The starting design was a helical minibinder of 73 residues, modelled against adenylyl cyclase-associated protein 1-like isoform X1 from Actiniaria.

Target sequence: MASASVQGYDEVLKGQFAVYKKISEQIGGDVKEQSDLVKQALDAERAFLVTAAGRAKPSQDELTKMLEETSKKMNAVEEFRNKNRGSKQFNHLSSVSEGIGALGWVVAPMKPDAFVKEKINAAEFYTNRVLKDFKDQDAKHADWVKAFLGALKELEAYTKKHHSAALTWGK

Starting design: MTEFEKFMEKAKKFNPDGDEMVKEYFSEEEMKEIFEEAKEEVKKEGIEDKEEKLELYYIFAVKRLFKKAINRQ

Folding the sequences together gives this model.
Amino acid sequence: MASASVQGYDEVLKGQFAVYKKISEQIGGDVKEQSDLVKQALDAERAFLVTAAGRAKPSQDELTKMLEETSKKMNAVEEFRNKNRGSKQFNHLSSVSEGIGALGWVVAPMKPDAFVKEKINAAEFYTNRVLKDFKDQDAKHADWVKAFLGALKELEAYTKKHHSAALTWGK
Amino acid sequence: MTEFEKFMEKAKKFNPDGDEMVKEYFSEEEMKEIFEEAKEEVKKEGIEDKEEKLELYYIFAVKRLFKKAINRQ
Repeated sequence: MASASVQGYDEVLKGQFAVYKKISEQIGGDVKEQSDLVKQALDAERAFLVTAAGRAKPSQDELTKMLEETSKKMNAVEEFRNKNRGSKQFNHLSSVSEGIGALGWVVAPMKPDAFVKEKINAAEFYTNRVLKDFKDQDAKHADWVKAFLGALKELEAYTKKHHSAALTWGK
Repeated sequence: MTEFEKFMEKAKKFNPDGDEMVKEYFSEEEMKEIFEEAKEEVKKEGIEDKEEKLELYYIFAVKRLFKKAINRQ
């Protein structure tokens, strides 16, 4: 049985993140490939949150080791964007690269929901460019933007509900 | 107002205690260094619009600020 905080995170994964992933697969190409890396980052953070829900706050050195996989998967999302600067989907990739930084809320030097909100603002710089670039095309790009930003807003709400001052450890 | 001064005003808004977060982790010299490093990275984005560049300077500087702050905890 997962803790309430892990169950709340699972609701975030099943919500707009799932819609984002589905539309990314429909768009295809680099957007689809990056979305697979995003899923890996989300899953790595879930594993961390399961561990955090069952123990006391560790030392800083131990915390760094606990987040090693999450950090690697987040970096992979950014590196994929950096390797594809010529992509017609570069603004999609860039918005996701900025937005995936929201997973850093677990170690943020500020309230978790404020940290996530800052990452939403950063992602919006690039999603606004997606909307401009694709305004006369299939609606799936606008739907994609709505889903991705919506997913981050669901994560913001989750952190405010379950981790309002900082990451809540189990003990 | 200079680009750095605009950055510093935005940095103070990160949270209710934004000024204290900046003071706790960074000197003004370090903040200027962070900002200049961010400007160098923004060059890779190929953005020519002045207002968009300023927004990206802020975004990239905040990202660098957070990484450095996390490493100092």

The binder's fourth helix lay across the target, from Phe125, Tyr126 and Arg129, past Glu118, to Val107, Pro109 and Met110. Binder residues Glu45 and Lys63 formed salt bridges, the former with the target's Arg81 and Arg85 and the latter with its Glu98. All structures and outcomes here were computed, not measured.

## Step 1: Ile47 to Gln

Ile47, in a binder loop, only grazed target Arg129. With Gln, the predicted interaction lost strength against the starting design. Gln47 found no steady partner, and binder Glu45 and Leu56 lost contact with target Tyr126, suggesting that Ile had helped position its neighbours.

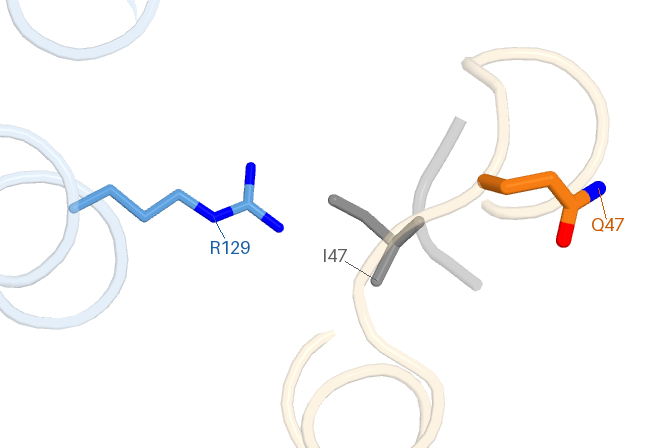
Ile47 to Gln near target Arg129, with the old side chain gray, the new one orange and target residues blue. These views use one predicted model apiece and draw its polar contacts as dashes; the description keeps to bonds found in a majority of the models.

## Step 2: Phe14 to Tyr and Asn71 to Lys

Phe14, in the binder's first helix, rested against target Glu118, while Asn71 in the fourth had no steady contact. The variant looked like a better binder in prediction and became the current lead. Tyr14 also reached target Asn121, and binder Asn15 and Asp17 engaged target Glu118 and Ala114, respectively. Lys71 remained free. The added hydroxyl may have suited this polar patch, but neither mutation was tested alone.

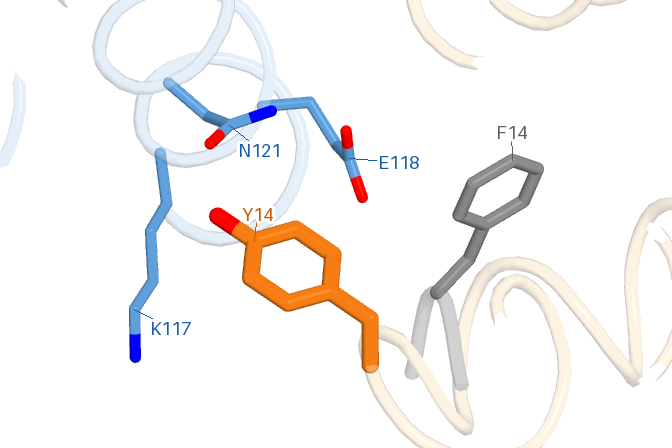
Phe14 to Tyr near target Lys117, Glu118 and Asn121, with the old binder laid onto the new pose.

## Step 3: Glu55 to Pro and Phe60 to Val

In the binder's fourth helix, Glu55 lay against target Phe125, and Phe60 brushed target Glu98 and Tyr126. Binding was expected to be far weaker than the current lead's. Pro55 hardly reached the target's ring, and Val60 had no steady contact. Proline probably disturbed the helix, though losing bulk at position 60 could also have mattered.

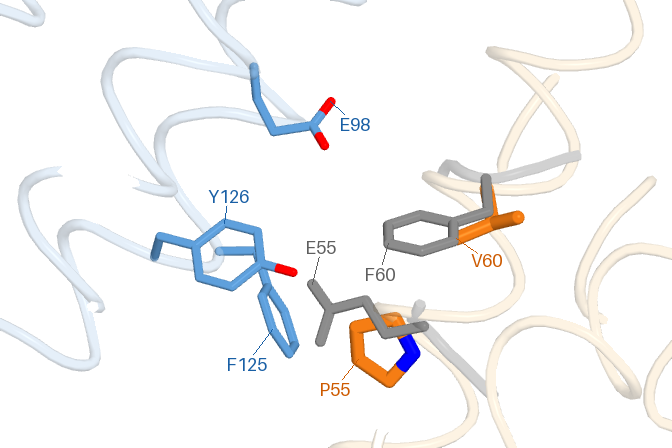
Glu55 to Pro and Phe60 to Val, with target Glu98, Phe125 and Tyr126.

## Step 4: Glu52 to Lys and Phe60 to Trp

Binder Glu52 touched target Phe125 and formed a salt bridge with target Arg129, whereas Phe60 made only glancing contacts. The pair hurt predicted binding severely, and the binder could not be placed reliably. Repulsion between lysine and arginine was a plausible cause, as was crowding by tryptophan.

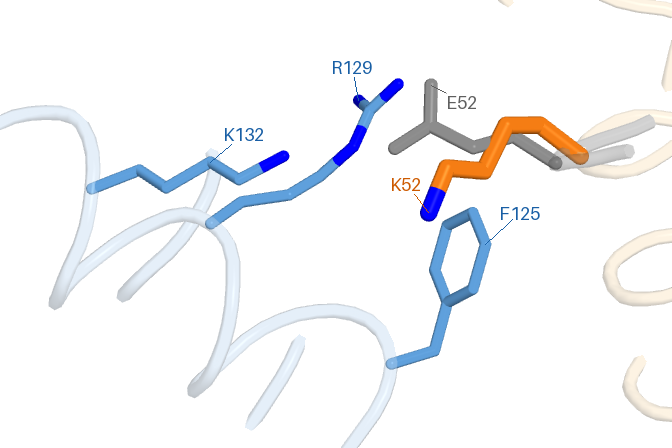
Glu52 to Lys, with target Phe125, Arg129 and Lys132.

## Step 5: Glu55 to Lys

Binder Glu55, which leaned on target Phe125, was changed alone. With Lys in place, predicted affinity fell. The ring contact survived, so the cost may have come from placing a positive charge in the region of target Arg129.

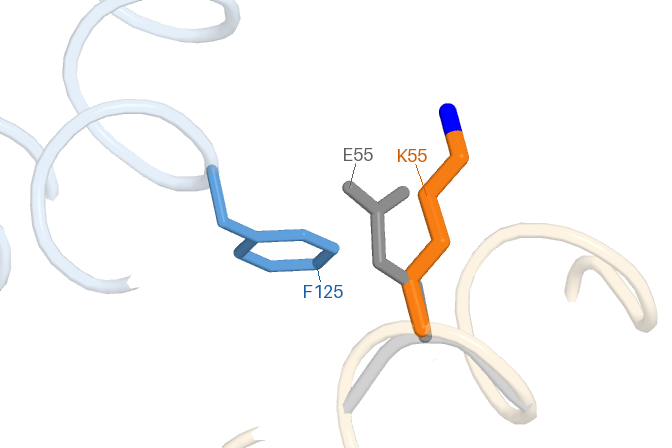
Glu55 to Lys beside target Phe125.

## Step 6: Met8 to Leu and Lys10 to Met

Neither residue, both in the binder's first helix, had steady contact with the target. Modelled affinity rose, and the variant became the current lead. The new side chains also lacked steady contacts, and some packing against target Glu118 and Lys119 disappeared, so the interface did not explain the gain.

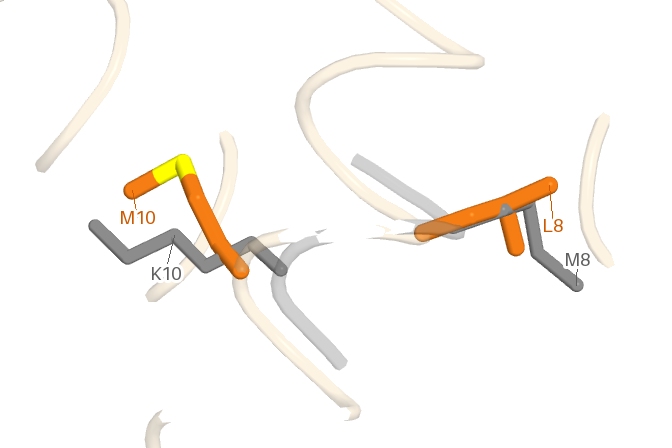
Met8 to Leu and Lys10 to Met, with no target residue close enough to draw.

## Step 7: Lys44 to Leu and Glu55 to Lys

Lys44, in the binder's third helix, hydrogen-bonded through its backbone to target Arg85, and Glu55 met target Phe125. The computed interaction lost strength against the current lead. Both contacts persisted, the backbone bond needing no particular side chain. Lys55 had already been unfavorable alone and may have accounted for the loss.

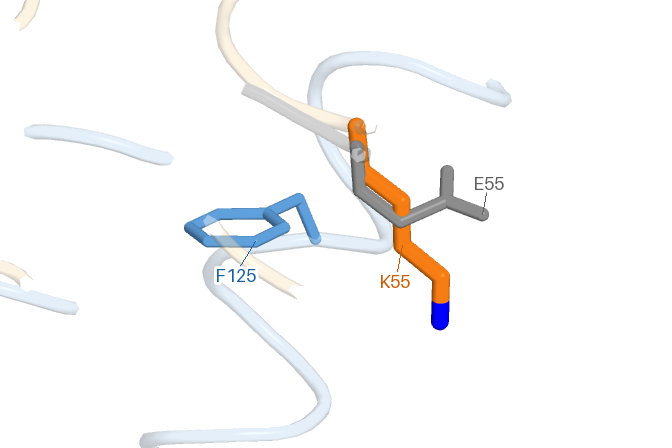
The Glu55 to Lys mutation of this pair, with target Phe125.

## Step 8: Tyr58 to Phe

Tyr58, in the binder's fourth helix, lay against target Glu118 and hydrogen-bonded to it. The variant looked like a far worse binder in prediction, and no dependable binding arrangement emerged. Because Phe lacks only the hydroxyl, that hydrogen bond was probably an important anchor.

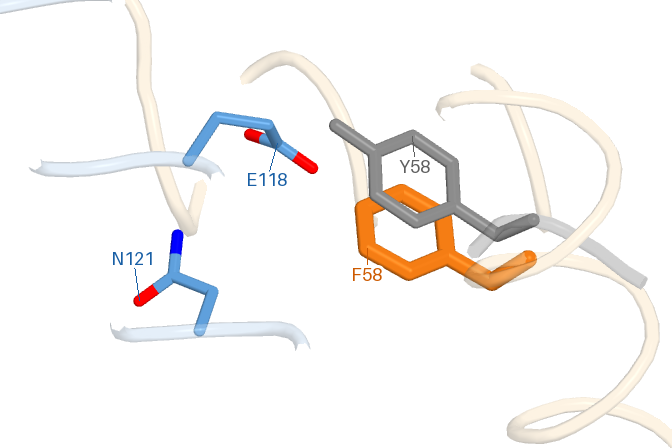
Tyr58 to Phe, with target Glu118 and Asn121.

## Step 9: Phe60 to Leu and Ile70 to Lys

Binder Phe60 skimmed target Glu98 and Tyr126, while Ile70, late in the fourth helix, nestled against target Val107 and Pro109. Binding was expected to be much weaker than the current lead's, and the binder's placement became uncertain. A charge likely suited this nonpolar patch poorly, although Leu60 could have contributed.

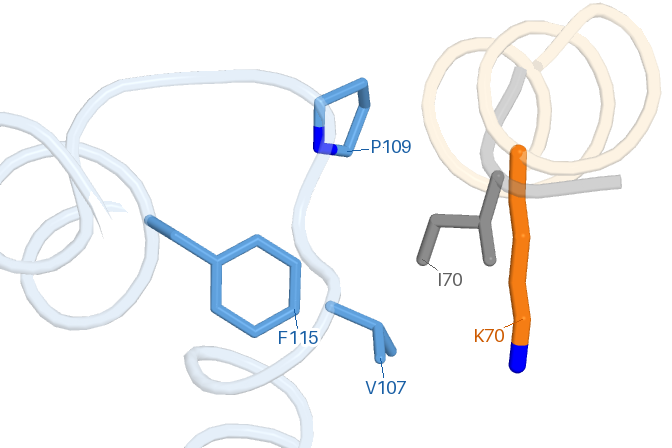
Ile70 to Lys, with target Val107, Pro109 and Phe115.

## Step 10: Gly18 to Thr

Gly18, in the binder's second helix, scarcely reached target Met110. The mutation helped predicted binding and was carried into the current lead. Thr18 pressed against target Glu118 and hydrogen-bonded to it. Binder Asn15 and Phe66 regained packing with target Glu118 and Lys119, respectively, while binder Val62 lost its contact. A small hydrogen-bond donor apparently made good use of space beside the carboxylate.

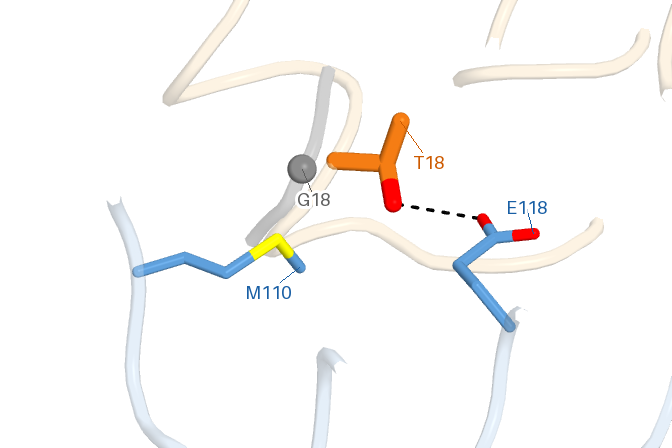
Gly18 to Thr, with target Met110 and Glu118.

## Step 11: Asp17 to Glu

Asp17, in the binder's second helix, rested on target Ala114. With Glu in place, predicted affinity roughly held, and the current lead kept Asp. The longer side chain added a salt bridge to target Lys111, perhaps too exposed to water to yield a net benefit.

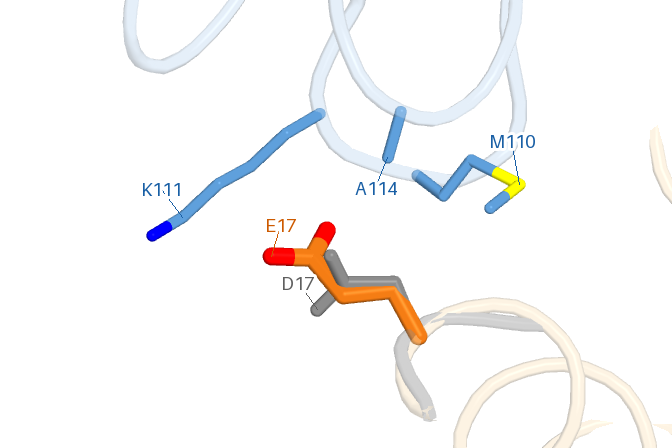
Asp17 to Glu, with target Met110, Lys111 and Ala114.

## Step 12: Tyr58 to Trp

Binder Tyr58 offered target Glu118 both packing and a hydrogen bond. On mutation to Trp, modelled affinity fell. Trp58 kept a hydrogen bond but lost the packing. The decline was milder than with Phe, suggesting that a donor mattered and that tyrosine's shape fitted better.

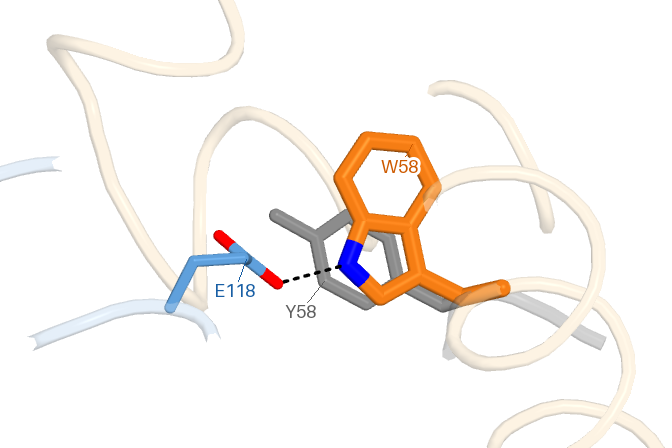
Tyr58 to Trp beside target Glu118.

## Step 13: Thr18 to Arg and Glu55 to Val

Binder Thr18 hydrogen-bonded to target Glu118, and Glu55 touched target Phe125. The predicted interaction lost much of the current lead's strength. Arg18 formed a salt bridge with target Glu118 and reached target Met110, and Val55 kept the ring contact, but binder Asp17 and Tyr58 lost packing. Arginine may have crowded its neighbours, or valine may have weakened the helix.

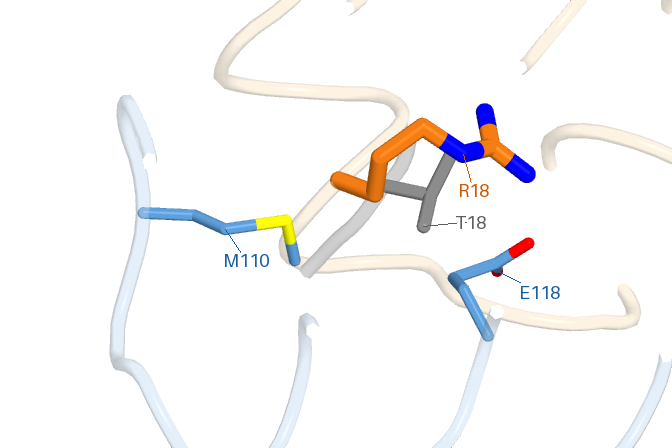
Thr18 to Arg, with target Met110 and Glu118.

## Step 14: Ile59 to His and Phe66 to Trp

On the binder's fourth helix, Ile59 contacted target Ala122 and Phe125, and Phe66 sat among target Met110, Phe115, Glu118 and Lys119. The modelled variant looked like a worse binder than the current lead. His59 exchanged target Phe125 for Asn121, while Trp66 gained target Pro109 but left Glu118 and Lys119. Either the more polar histidine or the larger indole could have spoiled the fit.

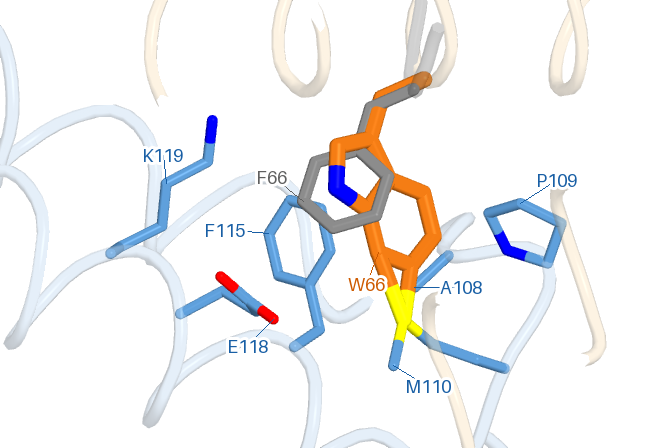
Phe66 to Trp among target Pro109, Met110, Phe115, Glu118 and Lys119.

## Step 15: Asn15 to Leu

Asn15, in a binder loop, hydrogen-bonded to target Glu118 and the backbone of target Ala114. Binding was expected to be weaker than the current lead's. Leu15 still touched the glutamate but made neither bond, implying that the amide mattered beyond its bulk.

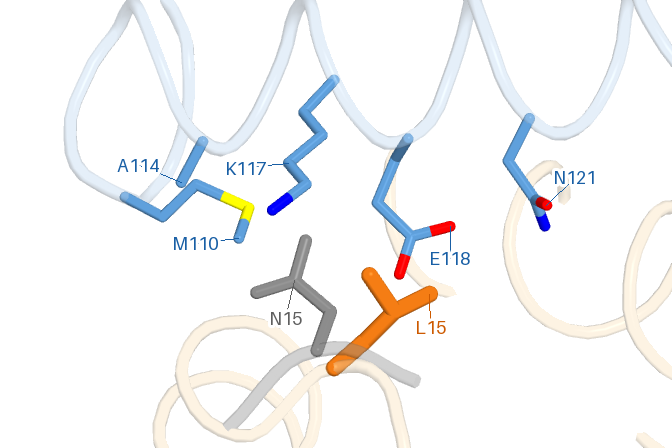
Asn15 to Leu, with target Ala114, Glu118 and their neighbours.

## Step 16: Tyr25 to Phe and Ala69 to Arg

Tyr25 and Ala69, in the binder's second and fourth helices, both met target Pro109. The pair greatly hurt predicted binding. Arg69 kept that contact and Phe25 lost it, while distant contacts with target Arg85 and Tyr126 also vanished. This suggested a shift of the whole binder, which either mutation might have caused.

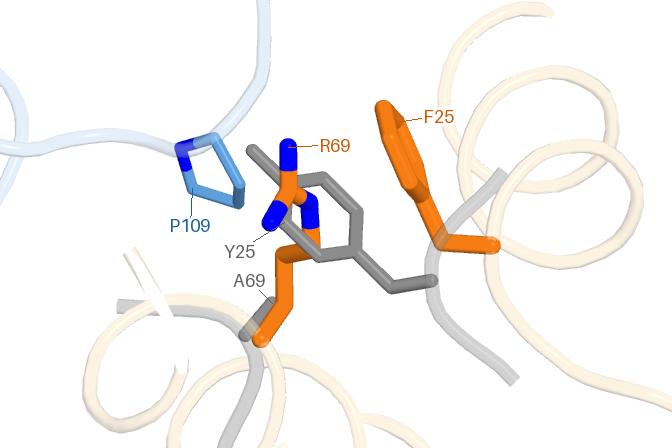
Ala69 to Arg and Tyr25 to Phe around target Pro109.

## The final design

The best design came from step 10 and carried Met8 to Leu, Lys10 to Met, Phe14 to Tyr, Gly18 to Thr and Asn71 to Lys. It was predicted to bind far better than the starting design, with a confidently modelled interface.

Final sequence: MTEFEKFLEMAKKYNPDTDEMVKEYFSEEEMKEIFEEAKEEVKKEGIEDKEEKLELYYIFAVKRLFKKAIKRQ

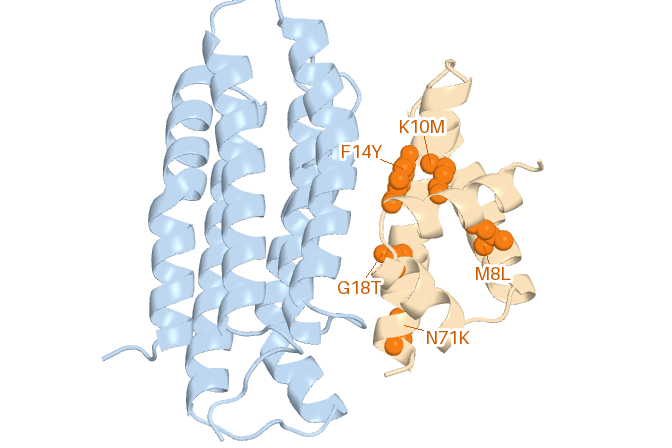
The final complex, with the target pale blue, the binder pale orange and side chains that differ from the start as orange spheres.

The predictions favored surrounding target Glu118 with neutral hydrogen-bond donors: an amide at binder position 15, a small hydroxyl-bearing residue at 18 and tyrosine at 58. They also favored keeping the binder's nonpolar Ile59 against target Ala122 and Phe125, and its Phe66, Ala69 and Ile70 around the target's Pro109 loop, although these were changed only in pairs. Acidic binder residues at 45, 52 and 55 appeared to suit the target's arginine-rich end, with Ile47 preferred to Gln nearby.

The predictions disfavored removing the donors to target Glu118 or placing lysine at binder position 55. Paired mutations argued, less directly, against proline within the binder's fourth helix, replacement of its Phe60, and long, positively charged side chains at 18, 52, 69 or 70.